Swapping residues in a minibinder against toxin HicA

The target was the bacterial toxin HicA: MPRKLPQVSGDELLRALKRLGFVEQRQRGSHVHLKRLSDNRRLTVPIHKGKTIPPGTLRAILRDGELSVEDLIANL

The starting design was an 81-residue minibinder: EYGAAYLLYYRLYQRDPDLADAIEDFFARSFERGLPSPDDPEFVALAAAAGWTPEQRRFFARHFGREEYRYFRRYGPAAFY

Here is the predicted structure of the unmutated complex.
């Protein structure tokens, strides 16, 4: 059965993405830009302290990173 | 609304990161004076370059711009560099 999409903050997602091979490139306002060095795939993540990432945005990030929900949960 | 507005930014960033940066630069410059009008001529030109409809432009400014402005007010302009 598919795992439920967790509610995560931007900081939690950043930490998980770094464990999954993404490197923070820079921050602009409330977003952080990352790149995975193995394939040059880029992502941007919204960071609003005290708030969870909107589910649609999280799904898009996972899809573009070719990451499963299980990958995310394992690296939280 | 913010989630959908952020997705407009996110999709633009994926295909044209320089234009996405130019839009973010517009909002950052504007915030010292307050939340910019969705119909600001500079933003109209940038949104047109992004391929956004007038409806998408207004939606983006009202929801993405509003949340970024709240972030600016809370953490100051240094958070935008």
């Amino acid at each position: 059965m598919p795992r439920k999409l967790p509610q995560v903050s931007g900081d939690e997602l950043l930490r998980a993405l770094k464990r999954l091979g993404f490197v923070e490139q820079r921050q602009r306002g409330s977003h952080v830009h990352l790149k995975r060095l193995s394939d040059n795939r880029r992502l941007t993540v919204p960071i609003h302290k005290g708030k969870t990432i909107p589910p649609g945005t999280l799904r898009a990030i996972l899809r573009d990173g070719e990451l499963s929900v299980e990958d995310l949960i394992a690296n939280l | 609304e913010y989630g959908a507005a952020y997705l407009l930014y996110y999709r633009l960033y994926q295909r044209d990161p320089d234009l996405a940066d130019a839009i973010e630069d517009f909002f950052a410059r504007s915030f010292e004076r307050g939340l910019p009008s969705p119909d600001d001529p500079e933003f109209v030109a940038l949104a047109a370059a992004a391929g956004w409809t007038p409806e998408q432009r207004r939606f983006f400014a009202r929801h993405f711009g509003r949340e970024e402005y709240r972030y600016f007010r809370r953490y100051g302009p240094a958070a935008f560099y």

Nothing here was measured; every structure and every effect on binding is a prediction.

1. When Y13R was introduced into the starting design, predicted binding declined. Tyr13, on the binder's first helix, had rested against target His33, Arg42 and Thr44, with a backbone hydrogen bond to Arg42. The variant had no reliable pose, perhaps because a flat ring gave way to a positive charge beside that arginine.

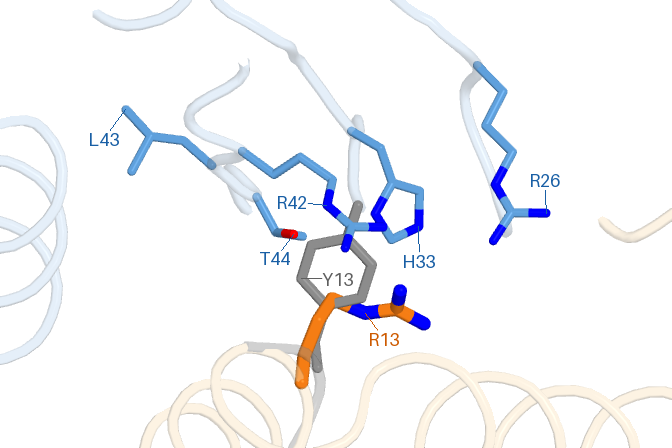
Y13R near target His33, Arg42 and Thr44, with the old side chain gray, the new one orange and the target's residues blue. Each close-up shows one of several predicted models, with close polar atoms joined by dashes; some don't hold up in repeat predictions, and the text doesn't count them.

2. What Y75F did to modelled binding was leave it about the same. Neither ring at this fourth-helix position made lasting contact with HicA, so the hydroxyl seemed dispensable. The swap was not kept.

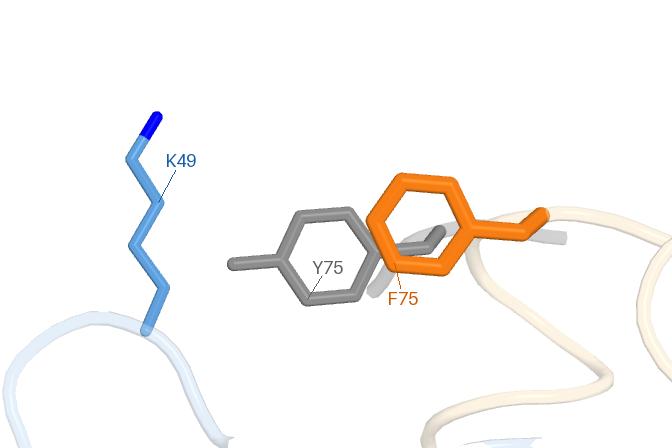
Y75F with target Lys49.

3. The predicted effect of Y13K on affinity was strongly detrimental. Like arginine, lysine left the binding mode uncertain. Both results suggested that the patch around target His33 and Arg42 suits an aromatic ring better than a flexible cation.

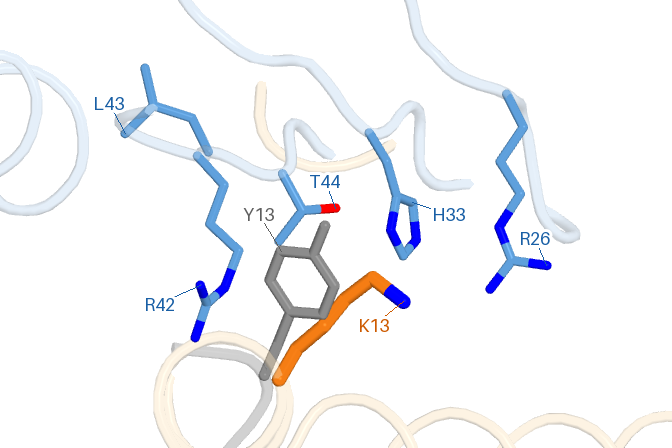
Y13K, overlaid on the earlier design's pose, with target His33, Arg42 and Thr44.

4. With E24G, computed binding fell sharply. Glu24, on the second helix, had lain against target Arg28 and His31, and no convincing complex emerged without it. Glycine removes both that contact surface and a charge complementary to the arginine, and may also loosen the helix.

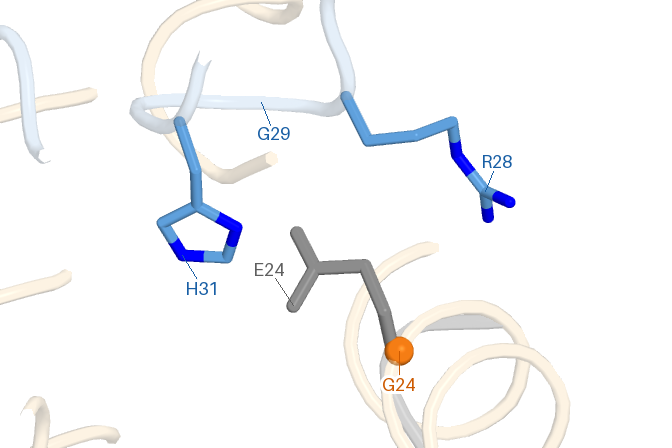
E24G, overlaid on the earlier design's pose, with target Arg28 and His31.

5. What Q14R did to predicted binding was weaken it. Binder Gln14 had shared hydrogen bonds with target Arg42, involving the backbone of each. The variant could not be placed reliably; plausibly a neutral amide fits there better than another positive charge.

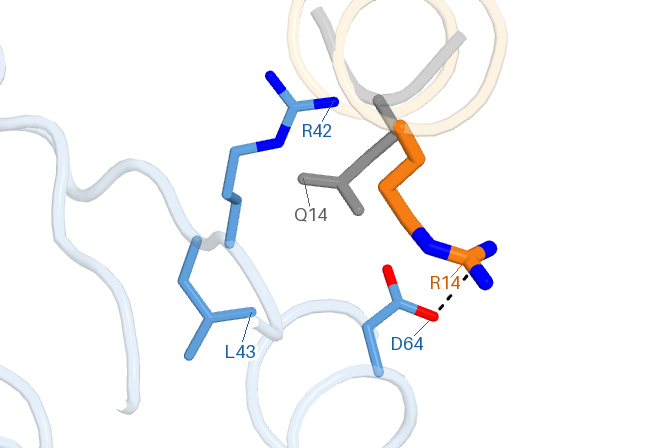
Q14R with target Arg42, Leu43 and Asp64.

6. The expected effect of E24I on affinity was detrimental, though less so than glycine's. The pose was again uncertain. Isoleucine offers bulk but no charge, so both swaps pointed to a preference for a long, acidic side chain beside target Arg28.

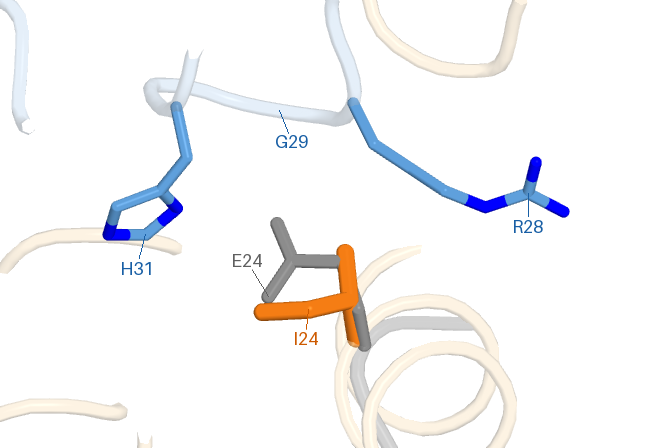
E24I with target Arg28 and His31.

7. When E68F went in, modelled binding declined. Glu68, on the fourth helix, had hydrogen-bonded to both the side chain and the backbone of Ser30 in a target loop. Phenylalanine can replace neither bond, which may be why no dependable pose resulted.

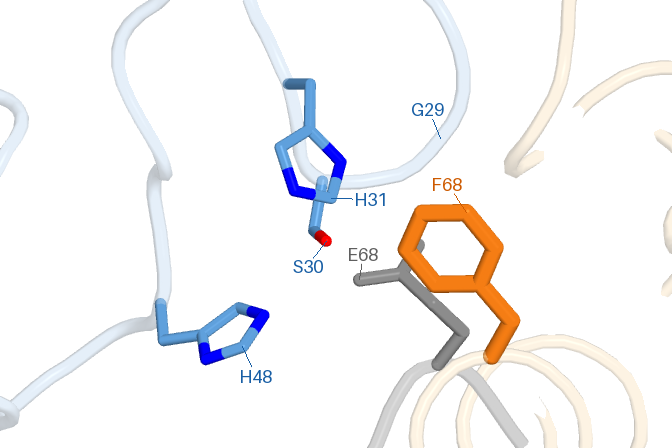
E68F with target Gly29, Ser30 and His31.

8. Y10F weakened predicted binding. Binder Tyr10 had nestled against target Thr44, Ala60, Ile61 and Asp64, hydrogen-bonding to the aspartate. Removing only the hydroxyl left the pose in doubt, suggesting that this bond mattered alongside the ring's packing.

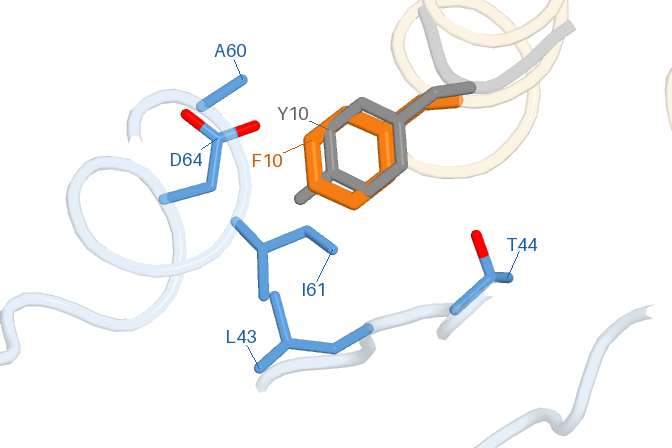
Y10F with target Thr44, Ala60, Ile61 and Asp64.

9. For E68L, the computed effect on affinity was detrimental, with no well-defined complex. Leucine is closer to glutamate in size than phenylalanine is, so the likely problem in both was the lost hydrogen bonding to target Ser30.

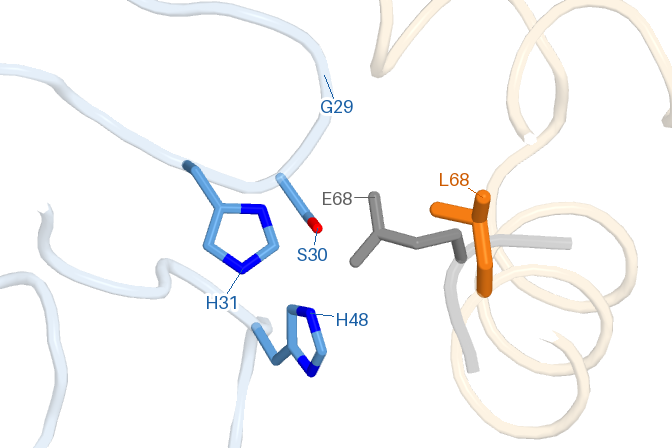
E68L with target Gly29, Ser30 and His31.

10. When D21T was introduced, predicted binding held roughly steady. Asp21, on the second helix, had only grazed target Arg26, Arg28 and His33, and threonine still brushed the two arginines. Binder Tyr6 gained packing on target Thr44, while binder Glu24 slipped off target His31. Little seemed to depend on these contacts, and the starting sequence remained the working design.

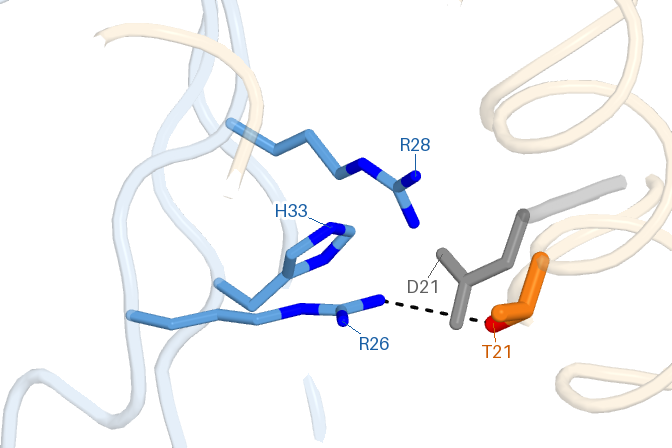
D21T with target Arg26, Arg28 and His33.

11. What Y6D did to predicted binding was strengthen it greatly. Tyr6, on the first helix, had packed against target His31, Pro46 and Thr57 and hydrogen-bonded to Thr44. Aspartate kept the Pro46 contact and instead formed hydrogen bonds with His31 and Thr57, although binder Glu24 lost its packing on that histidine. A compact acceptor apparently suited these polar neighbors better than a large ring, and a negative charge may also help against so basic a target. This became the working design.

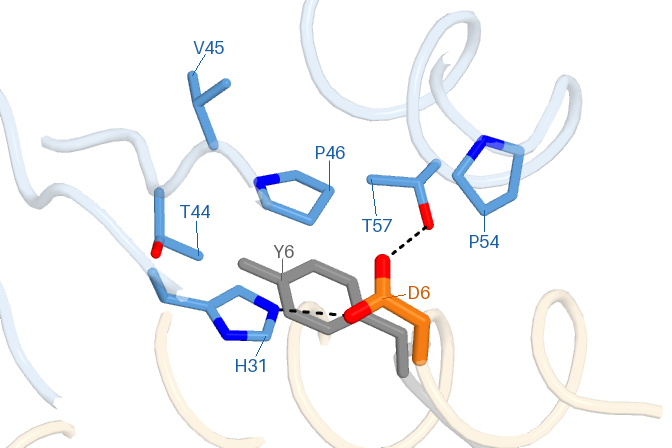
Y6D with target His31, Thr44, Pro46 and Thr57.

12. Adding Y2T was predicted to be strongly detrimental to affinity. In the working design, binder Tyr2 had hydrogen-bonded to target His48 and lain against His48 and Pro54. Threonine, probably too short, made no lasting contact. Binder Asp6 traded its bonds to target His31 and Thr57 for one to His48, and binder Tyr13 left target Leu43. A new bond from binder Tyr71 to the backbone of target Gly29 did not compensate.

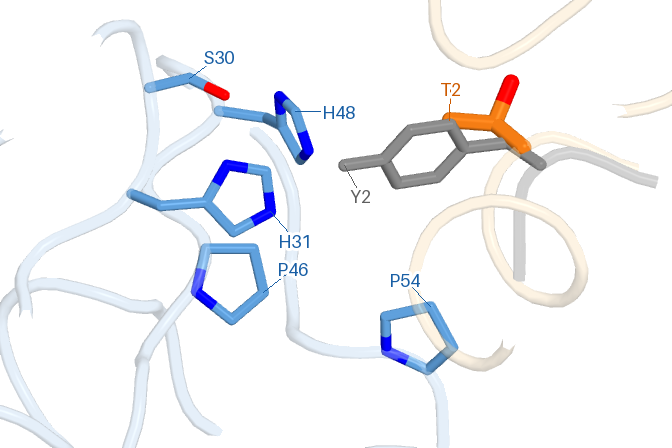
Y2T with target His48 and Pro54.

13. When R11I was introduced into the working design, computed binding dropped steeply. Arg11, on the first helix, had sat near target Arg63, so removing it might have been expected to relieve repulsion. Isoleucine made no stable contact, however, and hydrogen bonds vanished from binder Tyr2, Asp6 and Tyr13 to target His48, Thr57 and Arg42, respectively. Binder Asp6 turned toward target His48, and binder Tyr2 toward target Lys51. The local contacts did not explain this rearrangement.

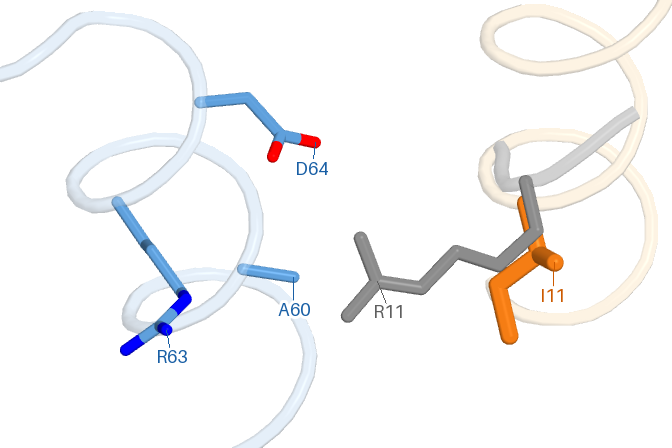
R11I with target Ala60, Arg63 and Asp64.

14. What R15H did to modelled binding was weaken it severely, leaving no trustworthy pose. Binder Arg15 had only skimmed target Arg42, too slight a contact to account for the loss.

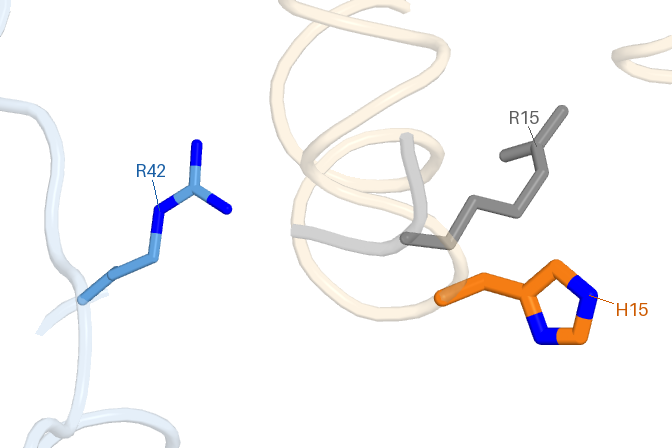
R15H with target Arg42.

15. The expected effect of R11L on affinity was also strongly detrimental, and the pose was unresolved. Leucine favors helices more than isoleucine does, so poor helix formation was unlikely to be the shared cause. Removing the like charge near target Arg63 again brought no benefit.

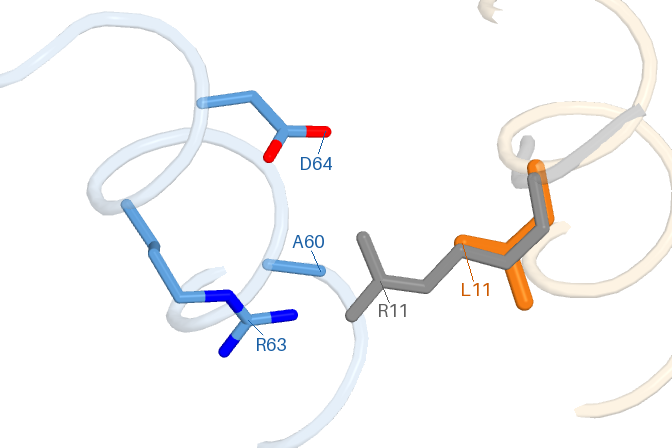
R11L with target Ala60, Arg63 and Asp64.

16. With R11Y in place, predicted binding fell heavily, again without a reliable pose. Aliphatic and aromatic replacements had now fared alike. Arg11 may support the binder's own structure or its exposed polar surface, but its proximity to target Arg63 offered no explanation.

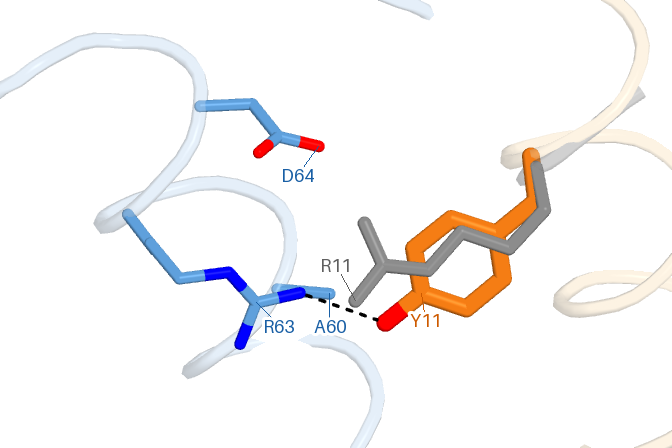
R11Y with target Ala60, Arg63 and Asp64.

17. What F26Y did to computed binding was strengthen it. Neither residue at this second-helix position made steady contact with HicA, so the effect was presumably indirect, perhaps a small adjustment of the helices. Binder Asp21 gave up a salt bridge it had been making to target Arg26, gaining packing on Arg28 and a hydrogen bond to His33. Binder Tyr10 reached target Leu43, while binder Tyr9 lost touch with target His33. The swap joined Y6D in the working design.

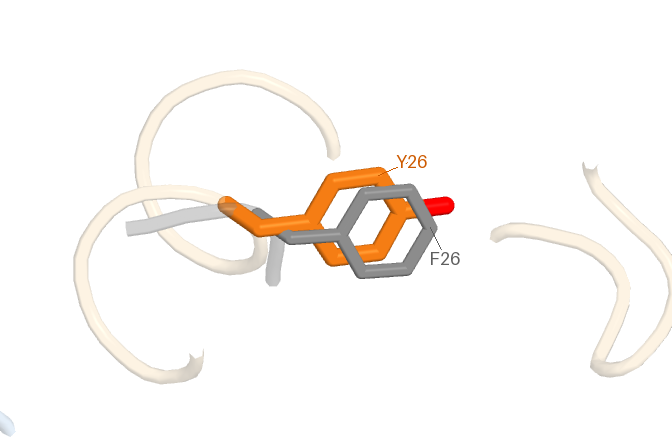
F26Y, with no target residue near enough to be drawn.

18. The predicted effect of Y9D on affinity was strongly detrimental. Binder Tyr9 had covered target His31 and Thr44, whereas aspartate hardly reached the histidine. Binder Asp21 regained its salt bridge to target Arg26, but binder Asp6 left target Pro46, and hydrogen bonds from binder Tyr2 and Tyr13 to target His48 and Arg42 disappeared. Unlike position 6, one helical turn away, this site seemed to need the ring's broad surface.

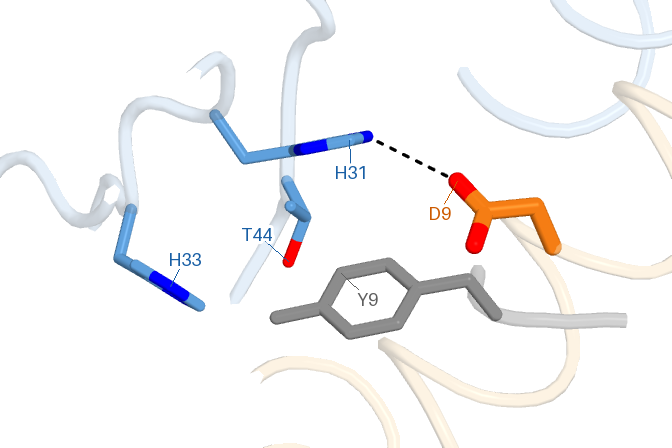
Y9D with target His31, His33 and Thr44.

19. When E68D was introduced, modelled binding declined sharply and the pose became uncertain. Binder Glu68 had both packed against and hydrogen-bonded to target Ser30. Aspartate keeps the charge but is one methylene shorter. Together with the two hydrophobic swaps, this suggested that the site needs an acceptor with glutamate's reach.

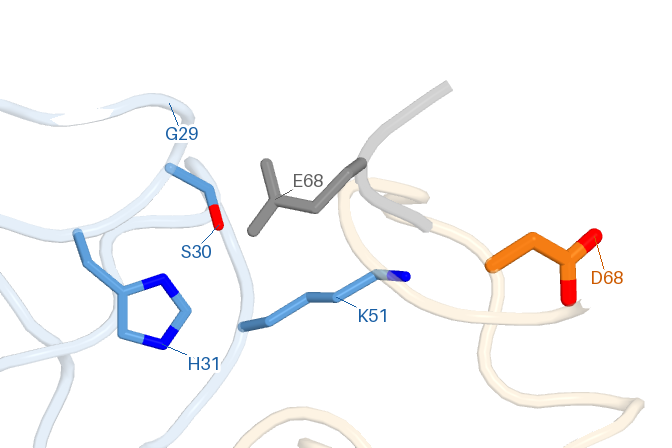
E68D, overlaid on the earlier design's pose, with target Gly29, Ser30 and His31.

The best design overall was Y6D/F26Y, predicted to bind far better than the start and with a confidently modelled interface: EYGAADLLYYRLYQRDPDLADAIEDYFARSFERGLPSPDDPEFVALAAAAGWTPEQRRFFARHFGREEYRYFRRYGPAAFY

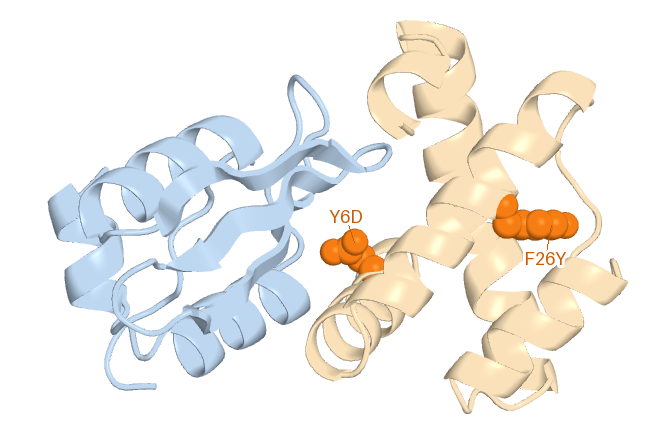
The final complex, with HicA pale blue, the binder pale orange and the side chains changed from the start shown as orange spheres.

The predictions favored a first helix that presents tyrosines around one small acid. Binder Tyr2 met target His48 and Pro54, Tyr9 covered target His31 and Thr44, and Tyr13 spanned target His33 and Arg42 through Thr44. Binder Tyr10 needed its hydroxyl, apparently for target Asp64. At binder position 6, aspartate bonding to target His31 and Thr57 was preferred over tyrosine, and at position 14 a neutral amide was preferred beside target Arg42.

Elsewhere, the models favored acids around target Arg28, supplied by binder Asp21, Glu24 and Asp25, although Asp21 had tolerated threonine in the starting design. They also favored a full-length glutamate at binder position 68 for target Ser30. The binder's Tyr71 and last three residues contacted target Arg26 through Ser30, but were not varied.

The computed results argued against placing cations at binder positions 13 and 14, shrinking Tyr2 or Tyr9, and making Glu24 or Glu68 nonpolar or shorter. They also favored keeping binder Arg11 and Arg15 and using tyrosine at position 26, three preferences that direct contacts with HicA would not have revealed.